User: A methionine on a helix, with a loop histidine across the site, marks the surface where this nanobody meets its target, a metalloprotease from Defluviimonas sp.

The target sequence is: MRCDAPLVTAEARTPELARATCGAVSEALEALGRCGLTMMQPLLVTVLAAPEHPVHGVCLGYYDSHSRCISVAEPARYPALLPAGDARRDLPPDRLFRGLVAHEVAHAVIAQLPGGTKVAPEHHEFIAAVFEMEVYGPESRAALLAADPVRAEGSRDMVNMGIYALAPRVFGNNAWALYQAEPDGCALVRGIVSGERALGFR

The starting nanobody is: EVQLQASGGGLVQAGGSLRLSCAASRSLSSFMFAGWYRQAPGKQRELVASIFEGDYLNYPDSVKGRFAISRDNAENTVYLQMNSLKPEDTAVYYCNTANFLFRHFWGQGTQVTVSS

Co-folded model of the target and the binder:
Amino acid sequence: MRCDAPLVTAEARTPELARATCGAVSEALEALGRCGLTMMQPLLVTVLAAPEHPVHGVCLGYYDSHSRCISVAEPARYPALLPAGDARRDLPPDRLFRGLVAHEVAHAVIAQLPGGTKVAPEHHEFIAAVFEMEVYGPESRAALLAADPVRAEGSRDMVNMGIYALAPRVFGNNAWALYQAEPDGCALVRGIVSGERALGFR
Amino acid sequence: EVQLQASGGGLVQAGGSLRLSCAASRSLSSFMFAGWYRQAPGKQRELVASIFEGDYLNYPDSVKGRFAISRDNAENTVYLQMNSLKPEDTAVYYCNTANFLFRHFWGQGTQVTVSS
């Protein structure tokens, strides 16, 4: 299905889900665009029962830089794919879907930008988490933040792949807290992409 | 599910070396993260080495330059090479892995004791 957004194609099991995917991508691109992160290359988004990375196996979603393809899990699959105790399990399925799409769209847009291929894994995930949280909306964000509390101003030292791997909700909530504590969160995001700013292990 | 078996601990003199092994019961190529942690008596467990997606390595300053994590997908094993060992490295060492669905798997610990 070609989306109203130019250069975006969505594929899903049903036409209704493909239309919902187009809407989710548009919301994500608008959020990224408010920080000056603009999509420059065509994007295919495929919604699958269980996305499978060719190297890493089953996942919630991924972006493939060679094919410029995003794969995201169907909302019906989230109870089986999310770990027990992940507070995202309690979000409205449509909000969770849009947040997960925004997460992968952020990876895709960063990879298209100058310097984007040099962004460290923890910074890629930091930015993806910021836009995932942005798209969740205020009620869903409040629920997620309450379930896995972090410092109000966040912690730069928690932006690392160990926290991401073992405590993904803490990583995401901390990313949002850091972004909100910045006087200009969008400038922080742009600085990370350009290589002028860094977070993570000291 | 996935079983991890850590081995290679023992008693070693200060300045010596050990190599720890963490064998997995399933293919390691499907894991996004592997890490080595240690816990001394009365202290919290701390990360001492990690590898993300097979090639992104991280170490805390306390072990940087002395410890090296590596991965052998053919043997389904994660290694920790520990050089220039100090008495303060005495701890139980644990390995862990996480997949892209954030399922975590921990090995049993192996004791490392560094004598002065």
């Amino acid at each position: 299905m070609r989306c109203d957004a130019p250069l975006v194609t969505a594929e899903a099991r049903t036409p209704e889900l493909a239309r919902a995917t187009c809407g989710a991508v548009s919301e994500a691109l608008e959020a990224l665009g408010r920080c000056g992160l603009t999509m420059m290359q065509p994007l295919l988004v495929t919604v699958l029962a269980a996305p499978e990375h060719p190297v890493h196996g089953v996942c919630l979603g991924y972006y493939d830089s060679h094919s410029r393809c995003i794969s995201v899990a169907e909302p019906a699959r989230y109870p089986a794919l999310l770990p027990a105790g992940d507070a995202r399990r309690d979000l409205p399925p449509d909000r969770l879907f849009r947040g997960l799409v925004a997460h992968e769209v952020a990876h895709a847009v960063i990879a298209q930008l100058p310097g984007g291929t040099k962004v460290a894994p923890e910074h890629h995930e930091f930015i993806a988490a910021v836009f995932e949280m942005e798209v969740y909306g205020p009620e869903s964000r409040a629920a997620l933040l309450a379930a896995d509390p972090v410092r109000a101003e966040g912690s730069r030292d928690m932006v690392n792949m160990g926290i991401y791997a073992l405590a993904p909700r803490v990583f995401g909530n901390n990313a949002w807290a850091l972004y909100q504590a910045e006087p200009d969160g969008c400038a922080l995001v742009r600085g990370i992409v350009s290589g002028e700013r860094a977070l993570g292990f000291r | 599910e996935v079983q991890l078996q850590a081995s290679g601990g023992g008693l070693v003199q200060a300045g010596g070396s050990l190599r720890l092994s963490c064998a997995a019961s399933r293919s390691l190529s499907s894991f996004m993260f592997a890490g080595w942690y240690r816990q001394a008596p009365g202290k919290q467990r701390e990360l001492v080495a990690s590898i993300f997606e097979g090639d992104y390595l991280n170490y805390p300053d306390s072990v940087k330059g002395r410890f090296a994590i590596s991965r052998d997908n053919a043997e389904n094993t994660v290694y920790l090479q520990m050089n220039s060992l100090k008495p303060e490295d005495t701890a139980v060492y644990y390995c862990n892995t996480a997949n892209f669905l954030f399922r975590h798997f921990w090995g049993q610990g192996t004791q490392v004791t560094v004598s002065s």

How should I read the results?

Model: The structures and binding effects may be plausible, but all are computed and none is measured. Numbering runs sequentially along each chain, with no antibody scheme. Each step makes substitutions in the binder, starting from the best design so far.

User: Is Y56→V, in CDR2, predicted to be an improvement?

Model: No, it is a large predicted step backward. The binder's Y56 rests against target P121, E122 and M161 and hydrogen-bonds to E122. Valine has neither the reach nor the hydroxyl, which may be why no reliable pose emerges.

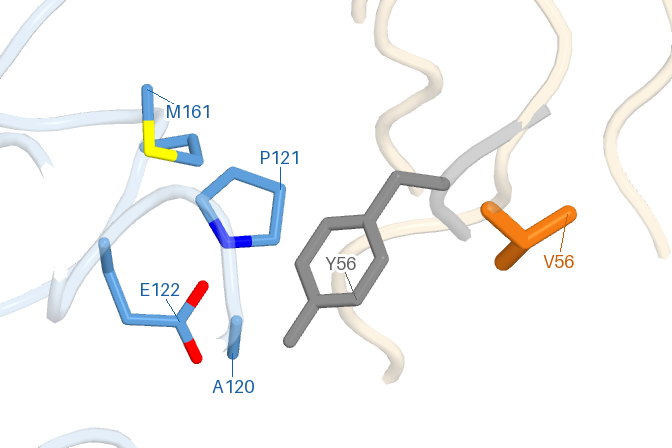
Y56→V overlaid on the earlier pose near target P121, E122 and M161, with the old side chain gray, the new one orange and target residues blue. Dashes in these pictures mark polar contacts in a single prediction; some don't hold up in repeat predictions, and the text doesn't count them.

User: Does Y56→F/R103→I undermine what the starting design does well?

Model: Yes, severely, and the prediction finds no dependable pose. Phenylalanine cannot hydrogen-bond to target E122, and isoleucine cannot replace the bonds from CDR3's R103 to the backbone of target A80 and L81. Either loss could be responsible.

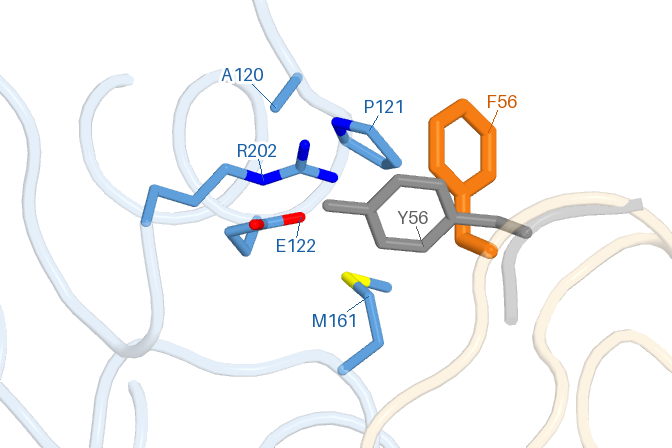
Y56→F beside target P121, E122, M161 and R202.

User: Is binding enhanced by R103→Q alone?

Model: No, predicted binding is diminished. Arginine reaches the backbone of target A80 and L81 and leans on P83, whereas the shorter, neutral glutamine makes no lasting contact. A new bond from binder K64 to target R202's backbone apparently fails to compensate.

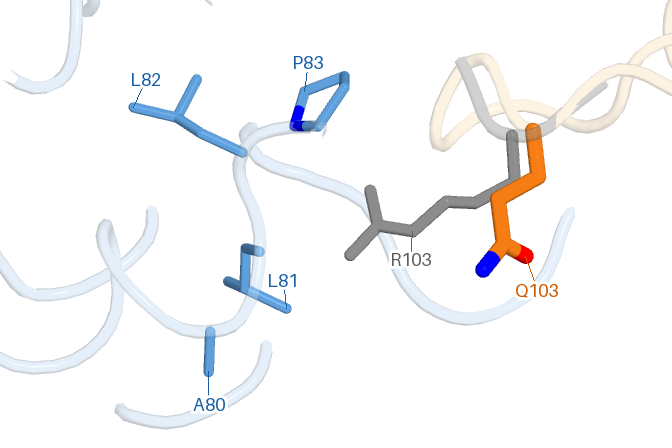
R103→Q near target A80, L81 and P83.

User: How does H104→N, in CDR3, compare in affinity?

Model: It is predicted to outperform the starting design. Both side chains touch target L166, but the hydrogen bond shifts from L166's backbone to A165's, and binder F102 gains contact with target P83. The compact amide may fit this helix better. N104 is carried forward.

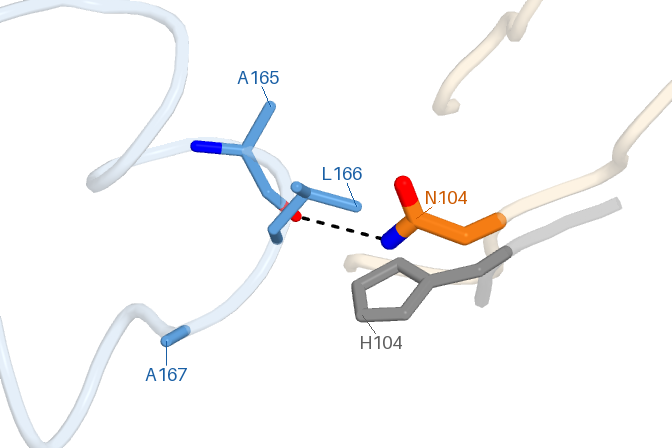
H104→N beside target A165 and L166.

User: With F52→L, in CDR2, would the binder lose grip?

Model: Yes, its predicted grip loosens greatly. Leucine still touches target P121 and M161, though binder L47 leaves target F201. The contacts hardly explain so large a drop; perhaps a broad ring fills the space better.

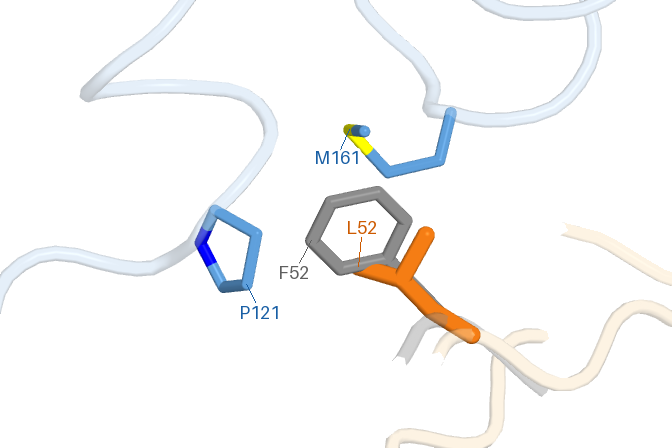
F52→L beside target P121 and M161.

User: Does Y56→I make the binder stick better?

Model: No, predicted binding is far worse, with no convincing pose. Isoleucine is larger than valine but still offers no ring for target P121 or hydroxyl for E122, so hydrophobic bulk alone seems insufficient.

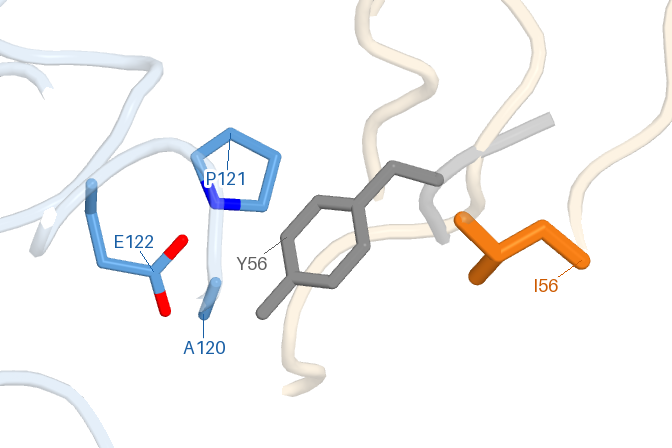
Y56→I overlaid on the earlier pose near target A120, P121 and E122.

User: Is E53→D, in CDR2, an improvement on the best design so far?

Model: No, they are predicted to be roughly equal. The shorter acid turns a simple contact with target H56 into a hydrogen bond, while binder F102 loses target P83. These may offset each other, and E53 stays.

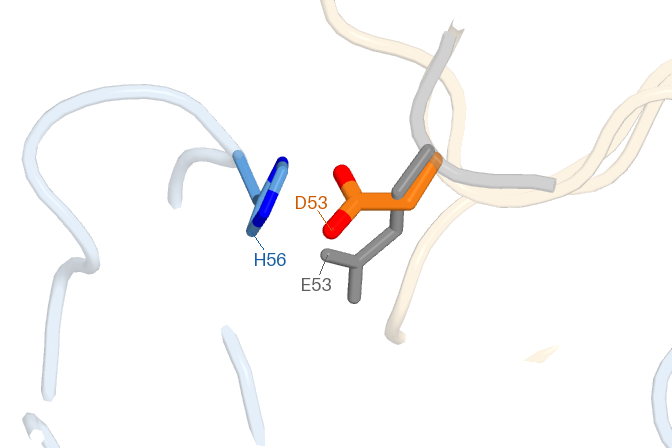
E53→D beside target H56.

User: Does F52→L/L101→F undermine the best design so far?

Model: Yes, heavily, and no trustworthy pose is predicted. CDR3's L101 nestles against target V58, C59 and L81, where phenylalanine might be crowded. But F52→L is already very damaging alone, so this says little about position 101.

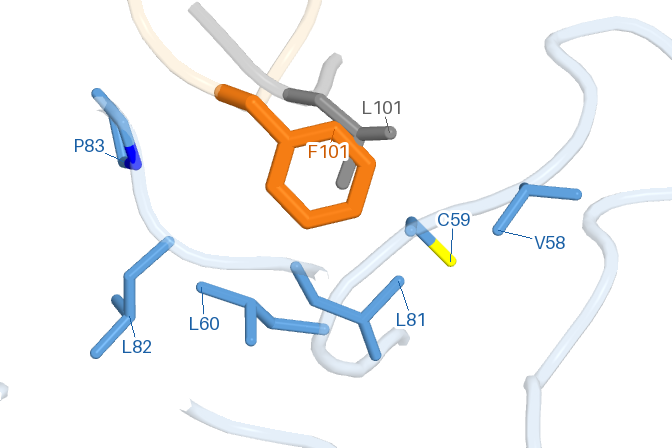
L101→F overlaid on the earlier pose near target V58, C59 and L81.

User: Is binding enhanced by F33→Y/Y56→F?

Model: No, it is sharply diminished in the prediction. In CDR1, Y33 keeps the contacts with target M161, G162 and A165 and adds L166. Binder F56 keeps target P121 but loses E122, and binder N104 loses its backbone bond. The missing hydroxyl at 56 is a likely cause, though neither substitution is isolated.

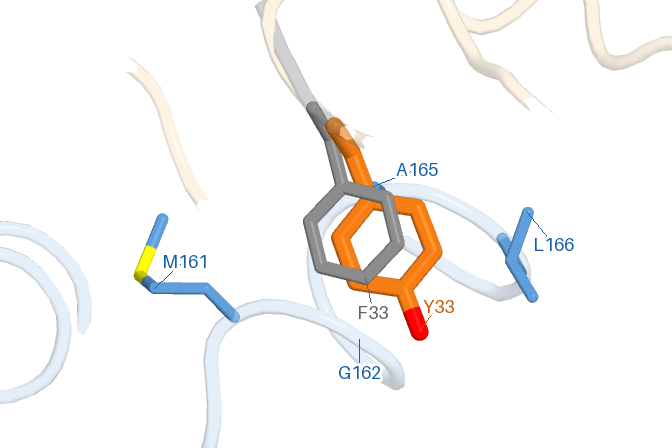
F33→Y against target M161, G162, A165 and L166.

User: How does Y59→F/F100→Y compare with the best design so far?

Model: It matches it closely in predicted affinity and is not kept. CDR2 position 59 only grazes target F201 either way. In CDR3, Y100 adds a hydrogen bond to target H56, but binder E53 loses that histidine and F102 loses target P83 and A165, possibly cancelling the gain.

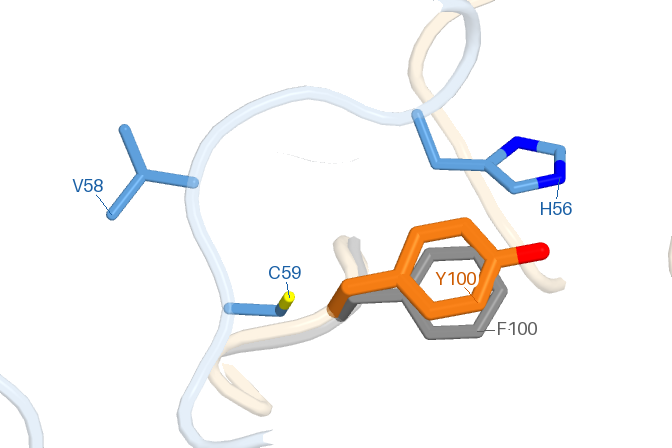
F100→Y near target H56, V58 and C59.

User: Would F100→V cost the binder its grip?

Model: No, the modelled grip stays about the same. Valine keeps target H56 and adds C59, while binder Y37, L101 and F102 shed some contact. A ring seems unnecessary here, although F100 remains in place.

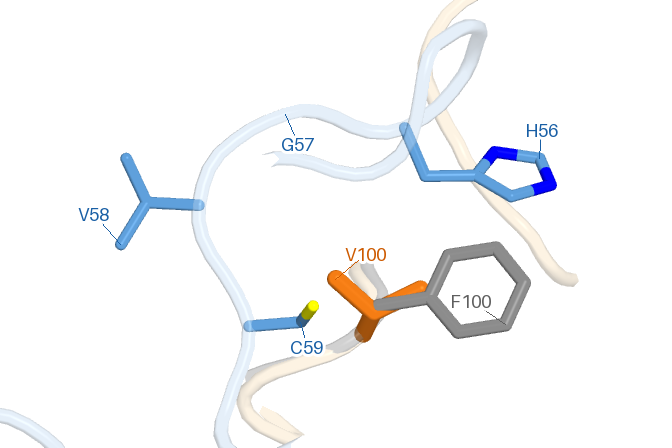
F100→V near target H56, V58 and C59.

User: Does R103→K/N104→D make the binder stick better?

Model: No, predicted binding is worse. R103 now only brushes target A80 through P83, and lysine holds no steady contact. D104 still touches target L166 but loses the bond to A165's backbone, plausibly because aspartate cannot donate a hydrogen to a carbonyl. Their separate effects are unknown.

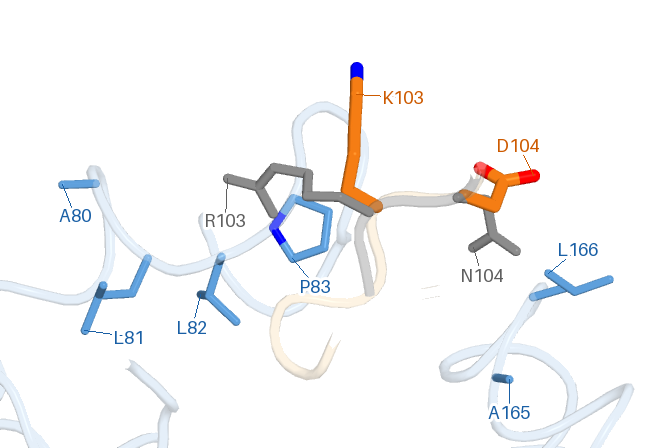
R103→K/N104→D near target A80 through P83, A165 and L166.

User: Is M32→V, in CDR1, an improvement?

Model: No, it is a predicted step backward. Methionine lies against target Y164 and A165, while valine touches H56 instead. The long, flexible side chain seems needed to reach the helix.

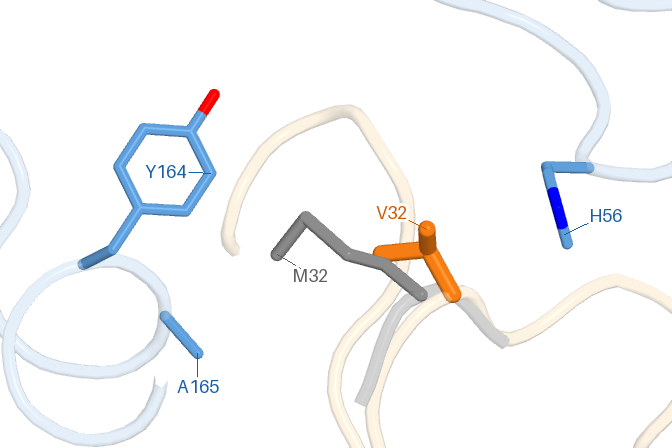
M32→V among target H56, Y164 and A165.

User: Does N96→Y, at the base of CDR3, undermine the best design so far?

Model: Yes, by a wide predicted margin. Asparagine has no regular target contact. Tyrosine reaches target L166, but binder N104 loses its bond to A165's backbone, so the added bulk may disturb a better interaction.

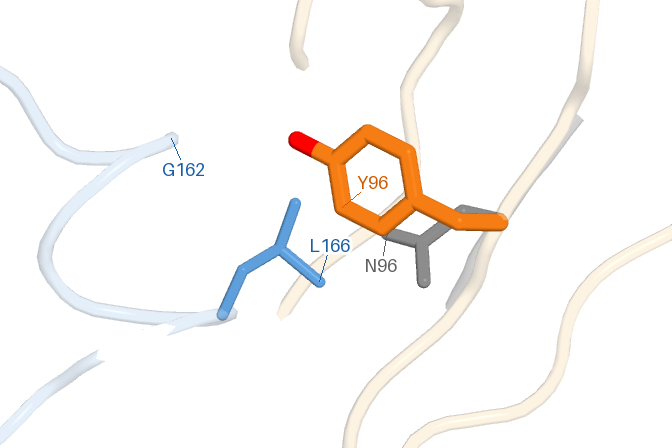
N96→Y near target G162 and L166.

User: Is binding enhanced by N58→E, in CDR2?

Model: Yes, predicted binding is enhanced. Asparagine touches only target F201; glutamate also meets N160 and M161 and hydrogen-bonds to M161's backbone. That extra reach appears to outweigh the like charge of nearby target E122. E58 joins N104 in the best design so far.

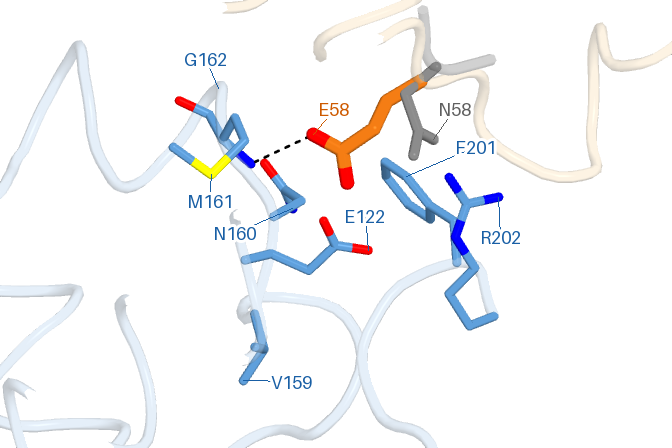
N58→E among target E122, N160, M161 and F201.

User: How does F102→D, in CDR3, compare in affinity?

Model: It is predicted to fall far short. Phenylalanine covers target Y164, A165 and P168, and aspartate retains only P168. It gains a salt bridge with target R88 but sits near the like-charged D86, apparently a poor trade for hydrophobic cover.

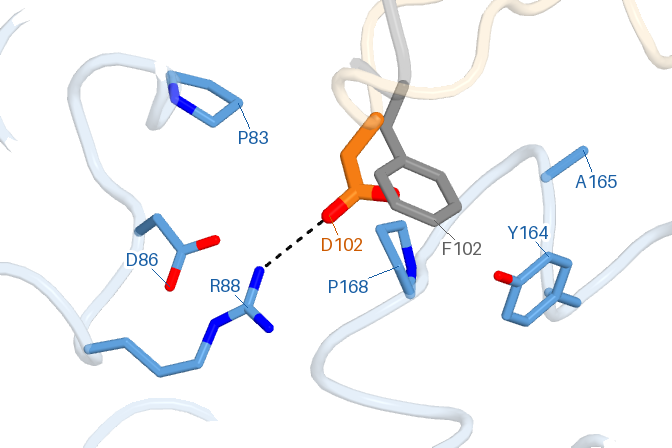
F102→D among target D86, R88, Y164, A165 and P168.

User: Would F100→I/L101→I loosen the grip?

Model: No, the predicted grip tightens. I100 keeps the contacts that F100 by now has with target H53, H56 and C59, while I101 only skims the V58, C59 and L81 surface that leucine pressed against. Binder S30 gains a backbone hydrogen bond to target H56, M32 also reaches that histidine, and F102 regains target P83. The loops may settle better together, but neither substitution can take sole credit. Both are carried forward.

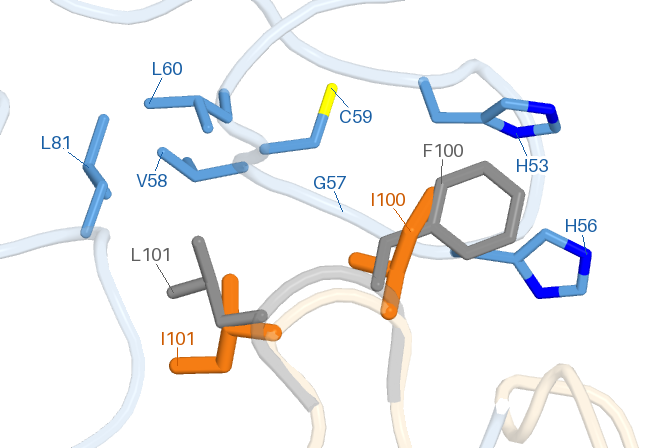
F100→I/L101→I near target H53, H56, V58, C59 and L81.

User: Does Y56→E/I100→F make the binder stick better?

Model: No, predicted binding is far worse, and the pose becomes uncertain. Binder Y56 here touches target A120, P121 and E122 and hydrogen-bonds to E122 and R202. Glutamate would remove the ring and bring a negative charge toward E122. That is the likelier culprit, since earlier designs accommodate F100 against target H53, H56 and C59, but the pair leaves it unproven.

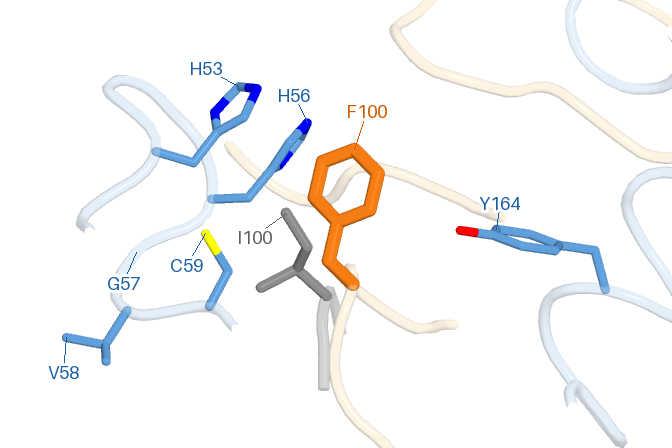
I100→F overlaid on the earlier pose near target H53, H56 and C59.

User: Which design comes out best overall?

Model: The one carrying N58→E/F100→I/L101→I/H104→N. It is predicted to bind far better than the start, with a confidently modelled interface.

Its sequence is: EVQLQASGGGLVQAGGSLRLSCAASRSLSSFMFAGWYRQAPGKQRELVASIFEGDYLEYPDSVKGRFAISRDNAENTVYLQMNSLKPEDTAVYYCNTANIIFRNFWGQGTQVTVSS

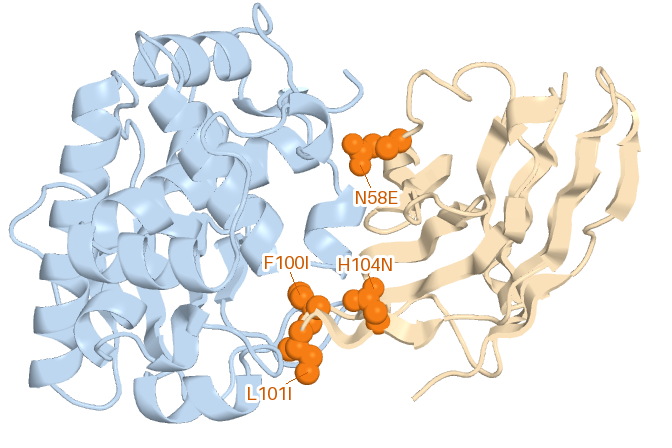
The whole final complex, with the target pale blue, the binder pale orange and the side chains that differ from the start as orange spheres.

User: What does this target want from a binder?

Model: The predictions favor hydrophobic cover of the target helix from M161 to P168, supplied by binder M32, F33 and F102 with framework Y37 and W106. Position 32 appears to need length, and 102 a large nonpolar face. Around target P121 and E122, they favor aromatic F52 and Y56, whose ring and hydroxyl both seem to matter; every variant lacking that tyrosine fares far worse.

Polar side chains do well where they reach the target's backbone, as binder E58 does at M161 and N104 at A165. Arginine remains preferred at 103, though its contact becomes light. Binder position 100, facing the target's H56 loop, accepts aromatic or branched side chains, with isoleucines at 100 and 101 the best pairing tried.

The predictions argue against shrinking binder positions 32, 52 or 56, putting a bulky ring at 96, or placing an acid at 102. A new hydrogen bond or salt bridge is no guarantee of a gain when existing contacts are lost to make it.